Mutating a minibinder against a bacterial acyltransferase

The target is a bacterial acyltransferase.

Target sequence: MPPNPYNAHARITGEPVIGEGTWIGAFTVLDGGGGLLRIGDGCDIAAGAQIYTHSSMRRCVSGRAYGAVDREAVSIGNHVFVGPHVTIMPGVSVGDSAAILAGSVVTRDVAARSLVAGVPARPIGHLDIDGAEVRVVYHRAEQDPGTAV

Starting binder sequence: GGEEEEEEEEQLEEDEEEANESVEMFIELLNDAMKVENADILNILIRSTEVMLAFYEQMGYYIPKYDKAQKAIEAAKKKAEKLEAELAAEEQ

All structures and binding outcomes here are computer predictions, not measurements.

Candidate 1. With the starting binder as the template, what does D15A do?

Prediction: D15A is expected to weaken binding. Asp15, in the binder's first helix, makes a hydrogen bond to target Asn7, while alanine has no polar side chain and keeps no lasting contact. The missing bond is the likely cost, and the template keeps Asp15.

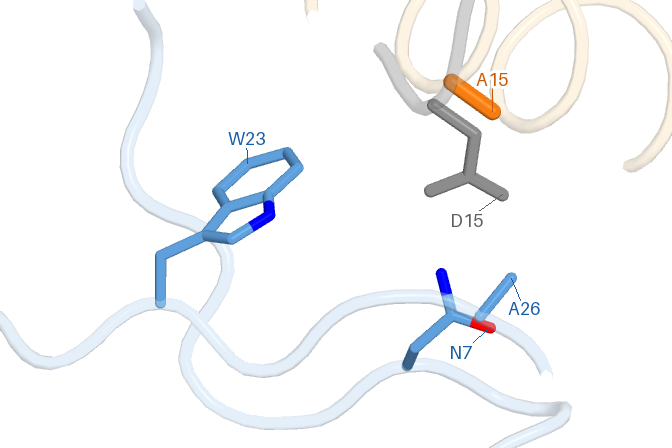
D15A near target Asn7, Trp23 and Ala26, with the old side chain gray, the new one orange and the target's residues blue. Here and below, any dashes link polar atoms that lie close in one sampled model; only those that persist from model to model count as bonds in the text.

Candidate 2. How does L45V, in the second helix, affect binding?

Prediction: Computed affinity increases. Binder Leu45 rests against target Ile124 and Tyr138, whereas the shorter valine meets only Tyr138. A smaller hydrophobic side chain may let the helix settle more comfortably, though the contacts alone do not explain the gain. This candidate becomes the template.

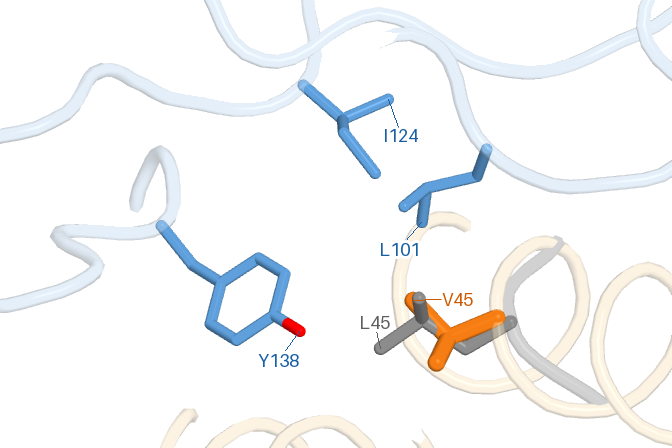
L45V with target Leu101, Ile124 and Tyr138.

Candidate 3. What happens with D15N/S48G/M52W, spread over both helices?

Prediction: This is expected to be a much weaker binder. Binder Asn15 keeps the hydrogen bond to target Asn7, adds one to His9 and touches Ala26. Binder Trp52 covers target Pro84, as methionine does, and also reaches Ala102. Glycine at 48, however, gives up serine's hydrogen bond to the backbone of target Ala102 and hardly meets that residue. Elsewhere, binder Gln11 gains a hydrogen bond to the backbone of target Ala8, while binder Leu29 loses target Leu101.

Glycine may loosen the helix, or tryptophan may be too bulky, but their effects cannot be separated here. None of the three mutations is kept.

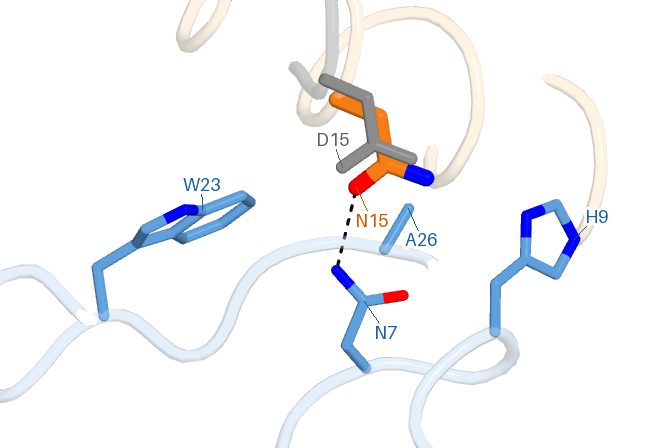
D15N with target Asn7, His9, Trp23 and Ala26.

Candidate 4. How does E14A/L29P/I41K compare with the template?

Prediction: Modelled affinity decreases sharply. The binder cannot be placed reliably on the target, so its new contacts are unknown. In the template's first helix, Glu14 only grazes target Trp23, while Leu29 lies against target Leu101 and Val136 and makes a backbone hydrogen bond to Tyr138. In the second helix, Ile41 meets target Ile124, Tyr138 and His139. Proline could distort the first helix, and lysine brings a charge to a largely hydrophobic patch, so either might contribute. The template stays as it is.

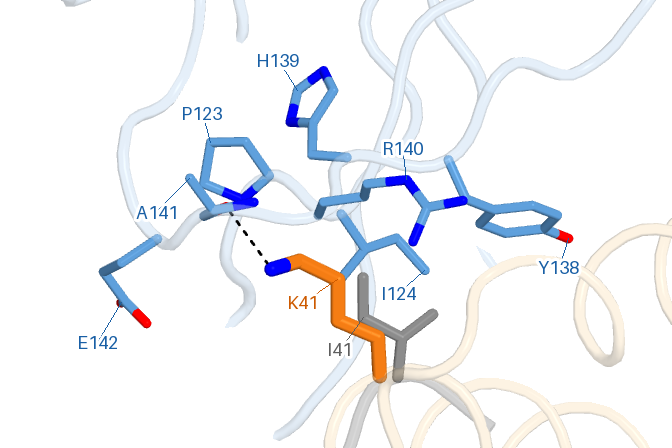
I41K with nearby target residues, including Ile124, Tyr138 and His139.

Candidate 5. What is the effect of A33M/V36I/V45Y?

Prediction: The computed effect is strongly negative, and again no trustworthy complex emerges. Binder Ala33 in the first helix, Val36 in the connecting loop and Val45 in the second helix all touch target Tyr138. Enlarging all three plausibly leaves too little room for its ring, although no single mutation can be blamed. The smaller residues stay.

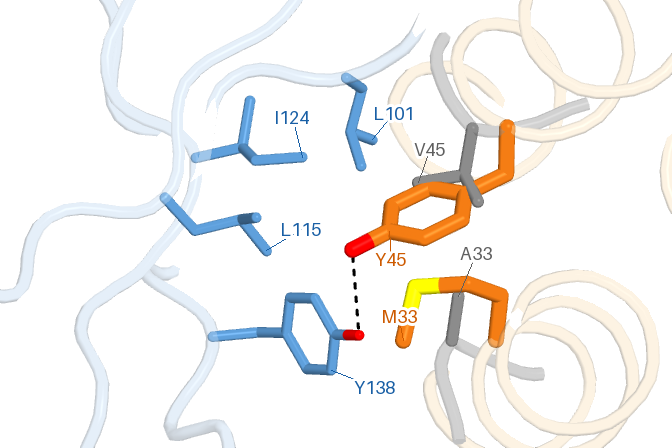
V45Y and A33M with target Leu101, Leu115, Ile124 and Tyr138.

Candidate 6. What does E3G do near the start of the first helix?

Prediction: Expected affinity is about the same. Neither glutamate nor glycine at binder position 3 holds a contact with the target, which probably explains the indifference. The mutation is not carried forward.

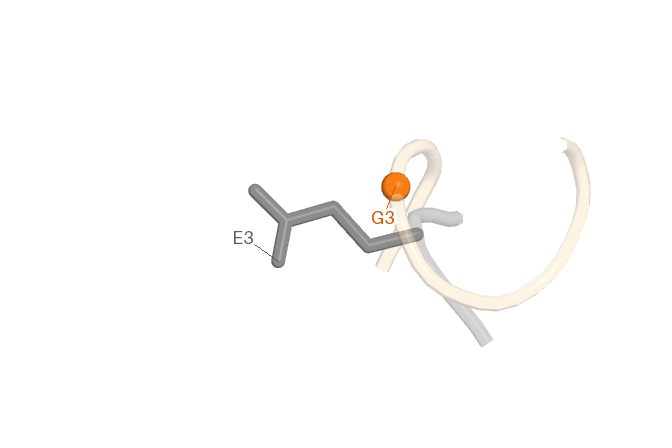
E3G, with no target residue close enough to be drawn.

Candidate 7. How does the binder respond to D40E?

Prediction: The modelled effect is neutral. Asp40, early in the binder's second helix, forms a salt bridge with target Arg122, and the longer glutamate does too. Either acidic side chain seems able to reach the arginine. The template keeps Asp40.

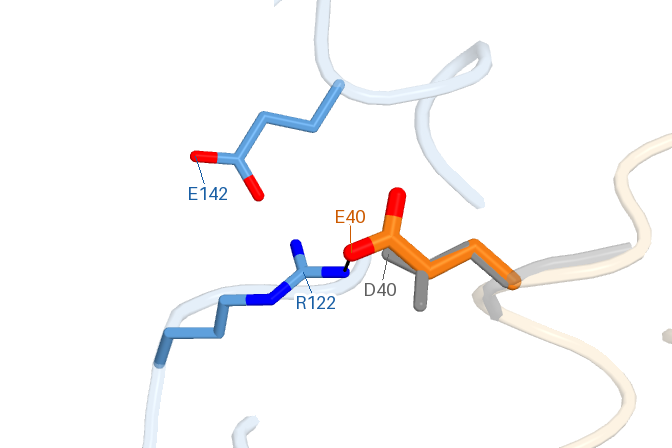
D40E with target Arg122 and Glu142.

Candidate 8. What follows from L29F?

Prediction: L29F is expected neither to help nor to hurt. Like leucine, binder Phe29 sits against target Leu101 and Val136 and makes the backbone hydrogen bond to Tyr138. This hydrophobic patch apparently accepts a ring without rewarding the extra size, and Leu29 stays.

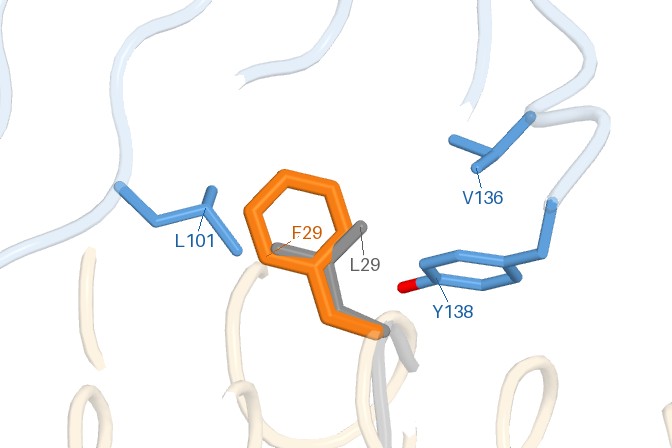
L29F with target Leu101, Val136 and Tyr138.

Candidate 9. How does I41A fare?

Prediction: Computed affinity is essentially unchanged. Binder Ile41 nestles against target Ile124, Tyr138 and His139, while alanine only brushes the first two. The lost packing seems to contribute little, a reminder that a visible contact need not be an important one. The template retains Ile41.

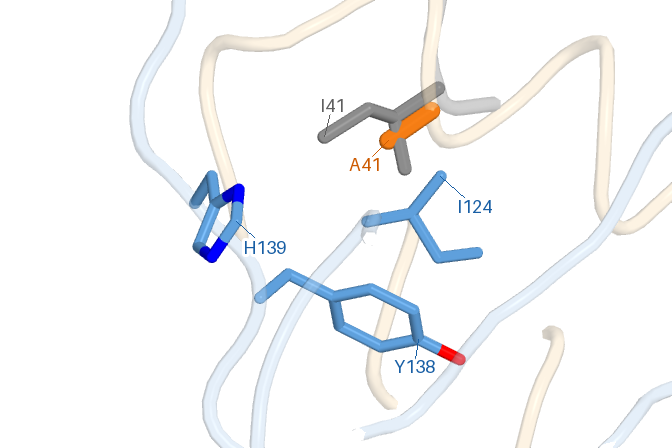
I41A with target Ile124, Tyr138 and His139.

Candidate 10. What does L29V do?

Prediction: L29V is expected to weaken binding greatly. Binder Val29 keeps the backbone hydrogen bond to target Tyr138 but no longer reaches Leu101 or Val136. Farther away, binder Asp40 loses its salt bridge to target Arg122 and binder Val45 leaves Tyr138, although binder Asn38 gains a hydrogen bond to the backbone of target Arg140.

Since leucine and phenylalanine both serve, position 29 appears to need hydrophobic reach. Valine is shorter and less suited to a helix, and may shift how the binder sits. The mutation is dropped.

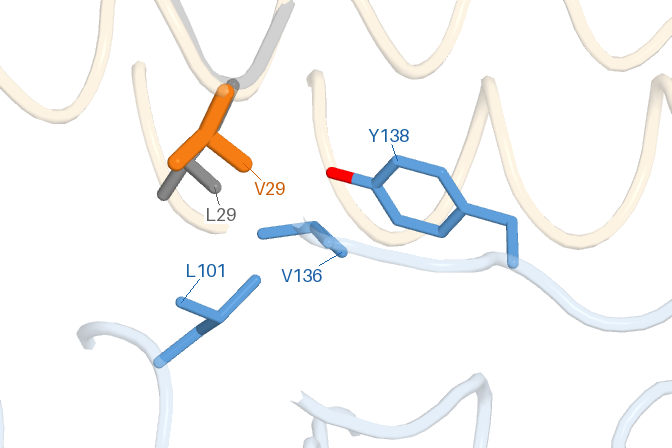
L29V with target Leu101, Val136 and Tyr138.

Candidate 11. What happens with F55W, in the second helix?

Prediction: Modelled binding stays about level. Binder Phe55 lies on target Ala47, Gly48 and His85. Tryptophan keeps the first two, loses His85 and adds a hydrogen bond to the backbone of Ala47. The gain and loss may cancel, and the template keeps Phe55.

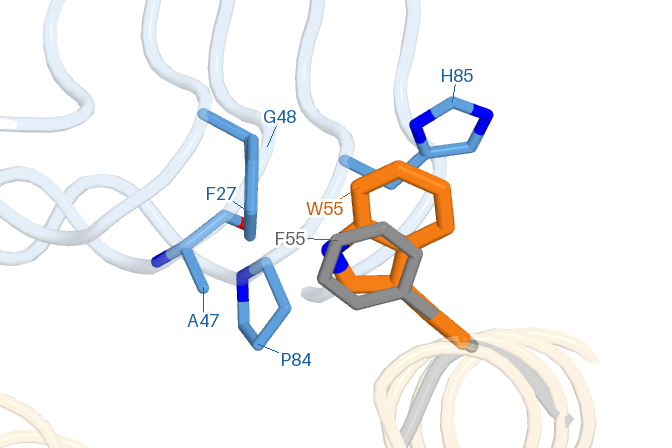
F55W with target Phe27, Ala47, Gly48, Pro84 and His85.

Candidate 12. How does E18H/S22D/E37D compare with the template?

Prediction: This is expected to be a stronger binder. In the binder's first helix, Glu18 touches target Trp23 and Ala46, whereas His18 touches only Trp23. Binder Asp22 rests against target Phe81, which serine merely skims. In the binder's loop, residue 37 has only a faint contact with target Ala141 before and after.

Histidine's ring may suit the tryptophan, or the closer contact with Phe81 may help, but no mutation is tested alone. All three join L45V in the new template.

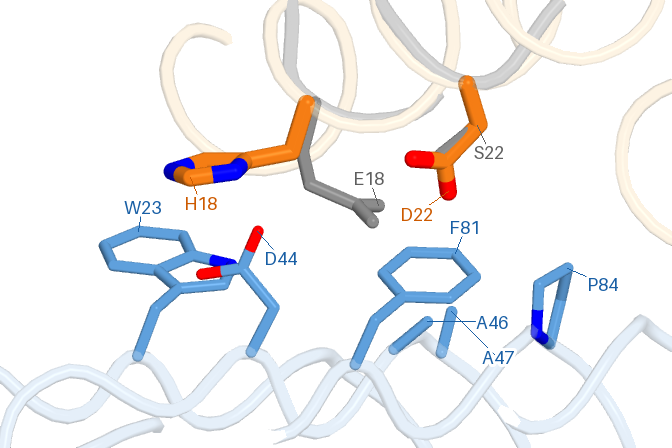
E18H and S22D with nearby target residues, including Trp23, Ala46 and Phe81.

Candidate 13. What is the effect of E14A/F55L/Y61W?

Prediction: Little change in affinity is expected. Binder Glu14 now rests on target Trp23, and alanine preserves that contact. Binder Leu55 keeps target Ala47 but trades Gly48 for Pro84. In a binder loop, Trp61 settles against target Ala26 and Ala47, which tyrosine only grazes, while binder Met59 loses Ala47. The packing seems to be rearranged without net benefit, and the template is unchanged.

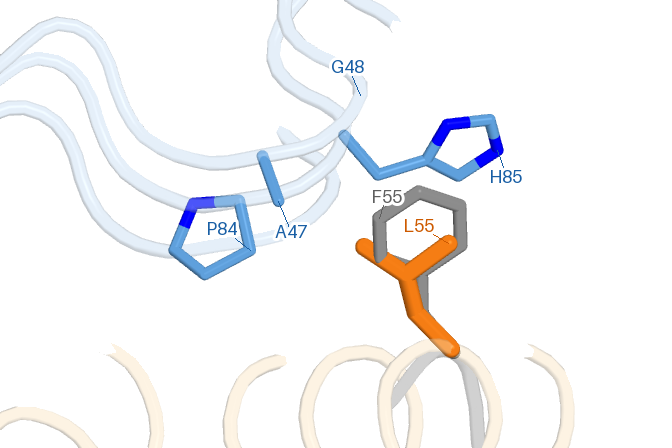
F55L with target Ala47, Gly48, Pro84 and His85.

Candidate 14. What does F55L do on its own?

Prediction: The computed effect is neutral. In this template, Phe55 contacts target Ala47 and Gly48, while leucine contacts Ala47, Pro84 and His85. Taken with F55W, this suggests a surface that accepts several sizeable hydrophobic side chains, aromatic or not. Phe55 stays.

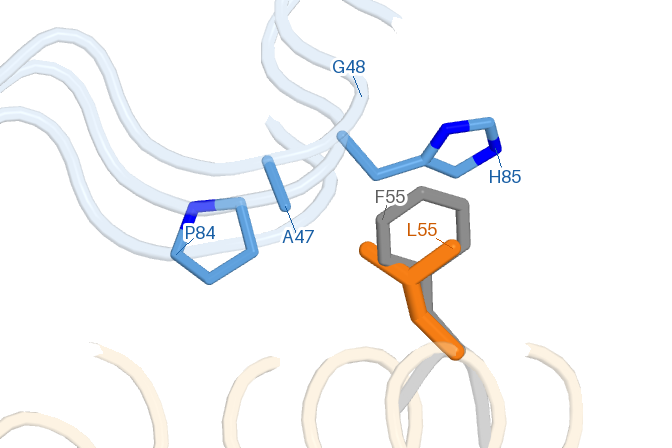
F55L beside target Ala47, Gly48, Pro84 and His85.

Candidate 15. How does E14A/F26M/F55Y fare?

Prediction: The combination is expected to hurt binding. Binder Ala14 loses target Trp23 this time. In the first helix, Phe26 spans target Phe81, Leu101 and Ala102, but methionine holds only Leu101. Binder Tyr55 keeps target Ala47 and Gly48 and adds a hydrogen bond to the backbone of Gly48. Elsewhere, binder Val51 gains target Ala102 and binder Met59 loses target Ala47.

Because E14A and other mutations at 55 appear in neutral candidates, losing the broad ring of Phe26 is a reasonable suspect, though F26M is not isolated. The set is discarded.

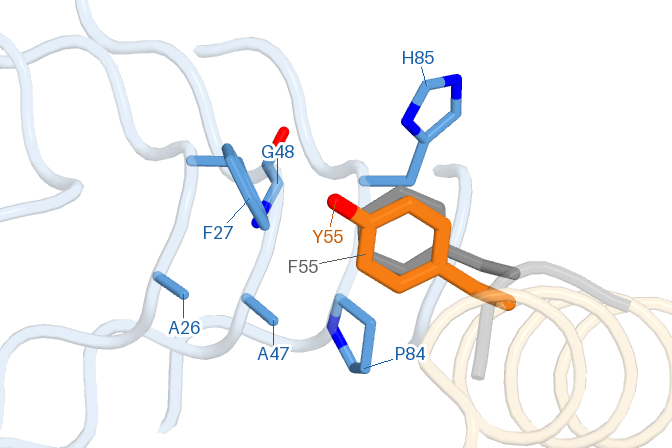
F55Y with nearby target residues, including Ala47, Gly48, Pro84 and His85.

Candidate 16. What follows from A39P?

Prediction: Modelled affinity stays about the same. Neither alanine nor proline at binder position 39 keeps a contact with the target. The position lies at the start of the second helix, where proline is often tolerated. The mutation is not adopted.

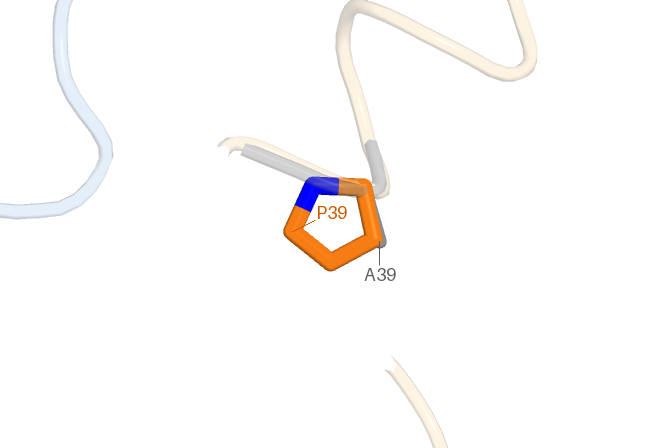
A39P, with no target residue close enough to be drawn.

The best design overall is candidate 12, which carries L45V/E18H/S22D/E37D. It is predicted to bind more strongly than the starting binder, and its interface is modelled with confidence.

Final binder sequence: GGEEEEEEEEQLEEDEEHANEDVEMFIELLNDAMKVDNADILNIVIRSTEVMLAFYEQMGYYIPKYDKAQKAIEAAKKKAEKLEAELAAEEQ

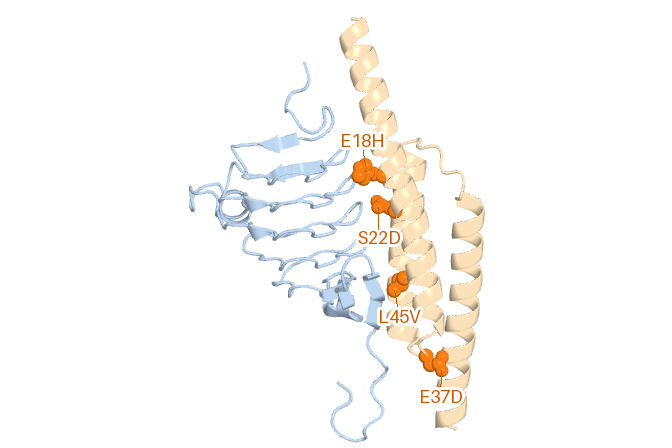
The whole final complex, with the target pale blue, the binder pale orange and the side chains that differ from the start as orange spheres.

For this target, the predictions favor a mostly hydrophobic face on two helices. The clearest need is a long nonpolar side chain at binder position 29, leucine or phenylalanine, that reaches target Leu101 and Val136. Binder Phe26 also looks worth keeping against target Phe81, Leu101 and Ala102. Around target Tyr138, the favored binder residues are compact: Ala33, Val36 and Val45, with valine preferred to leucine at 45.

Among polar contacts, the predictions favor binder Asp15 bonding to target Asn7 and, less certainly, binder Ser48 bonding to the backbone of target Ala102. Either acid at binder position 40 pairs with target Arg122, and binder His18, Asp22 and Asp37 are favored as a set. There is freedom at binder position 55, which takes phenylalanine, leucine or tryptophan, and at 41, which tolerates alanine.

The predictions argue against alanine at 15, valine at 29 and enlarging 33, 36 and 45 together. Proline at 29, lysine at 41, glycine at 48, tryptophan at 52 and methionine at 26 also call for caution, though each is seen only alongside other mutations.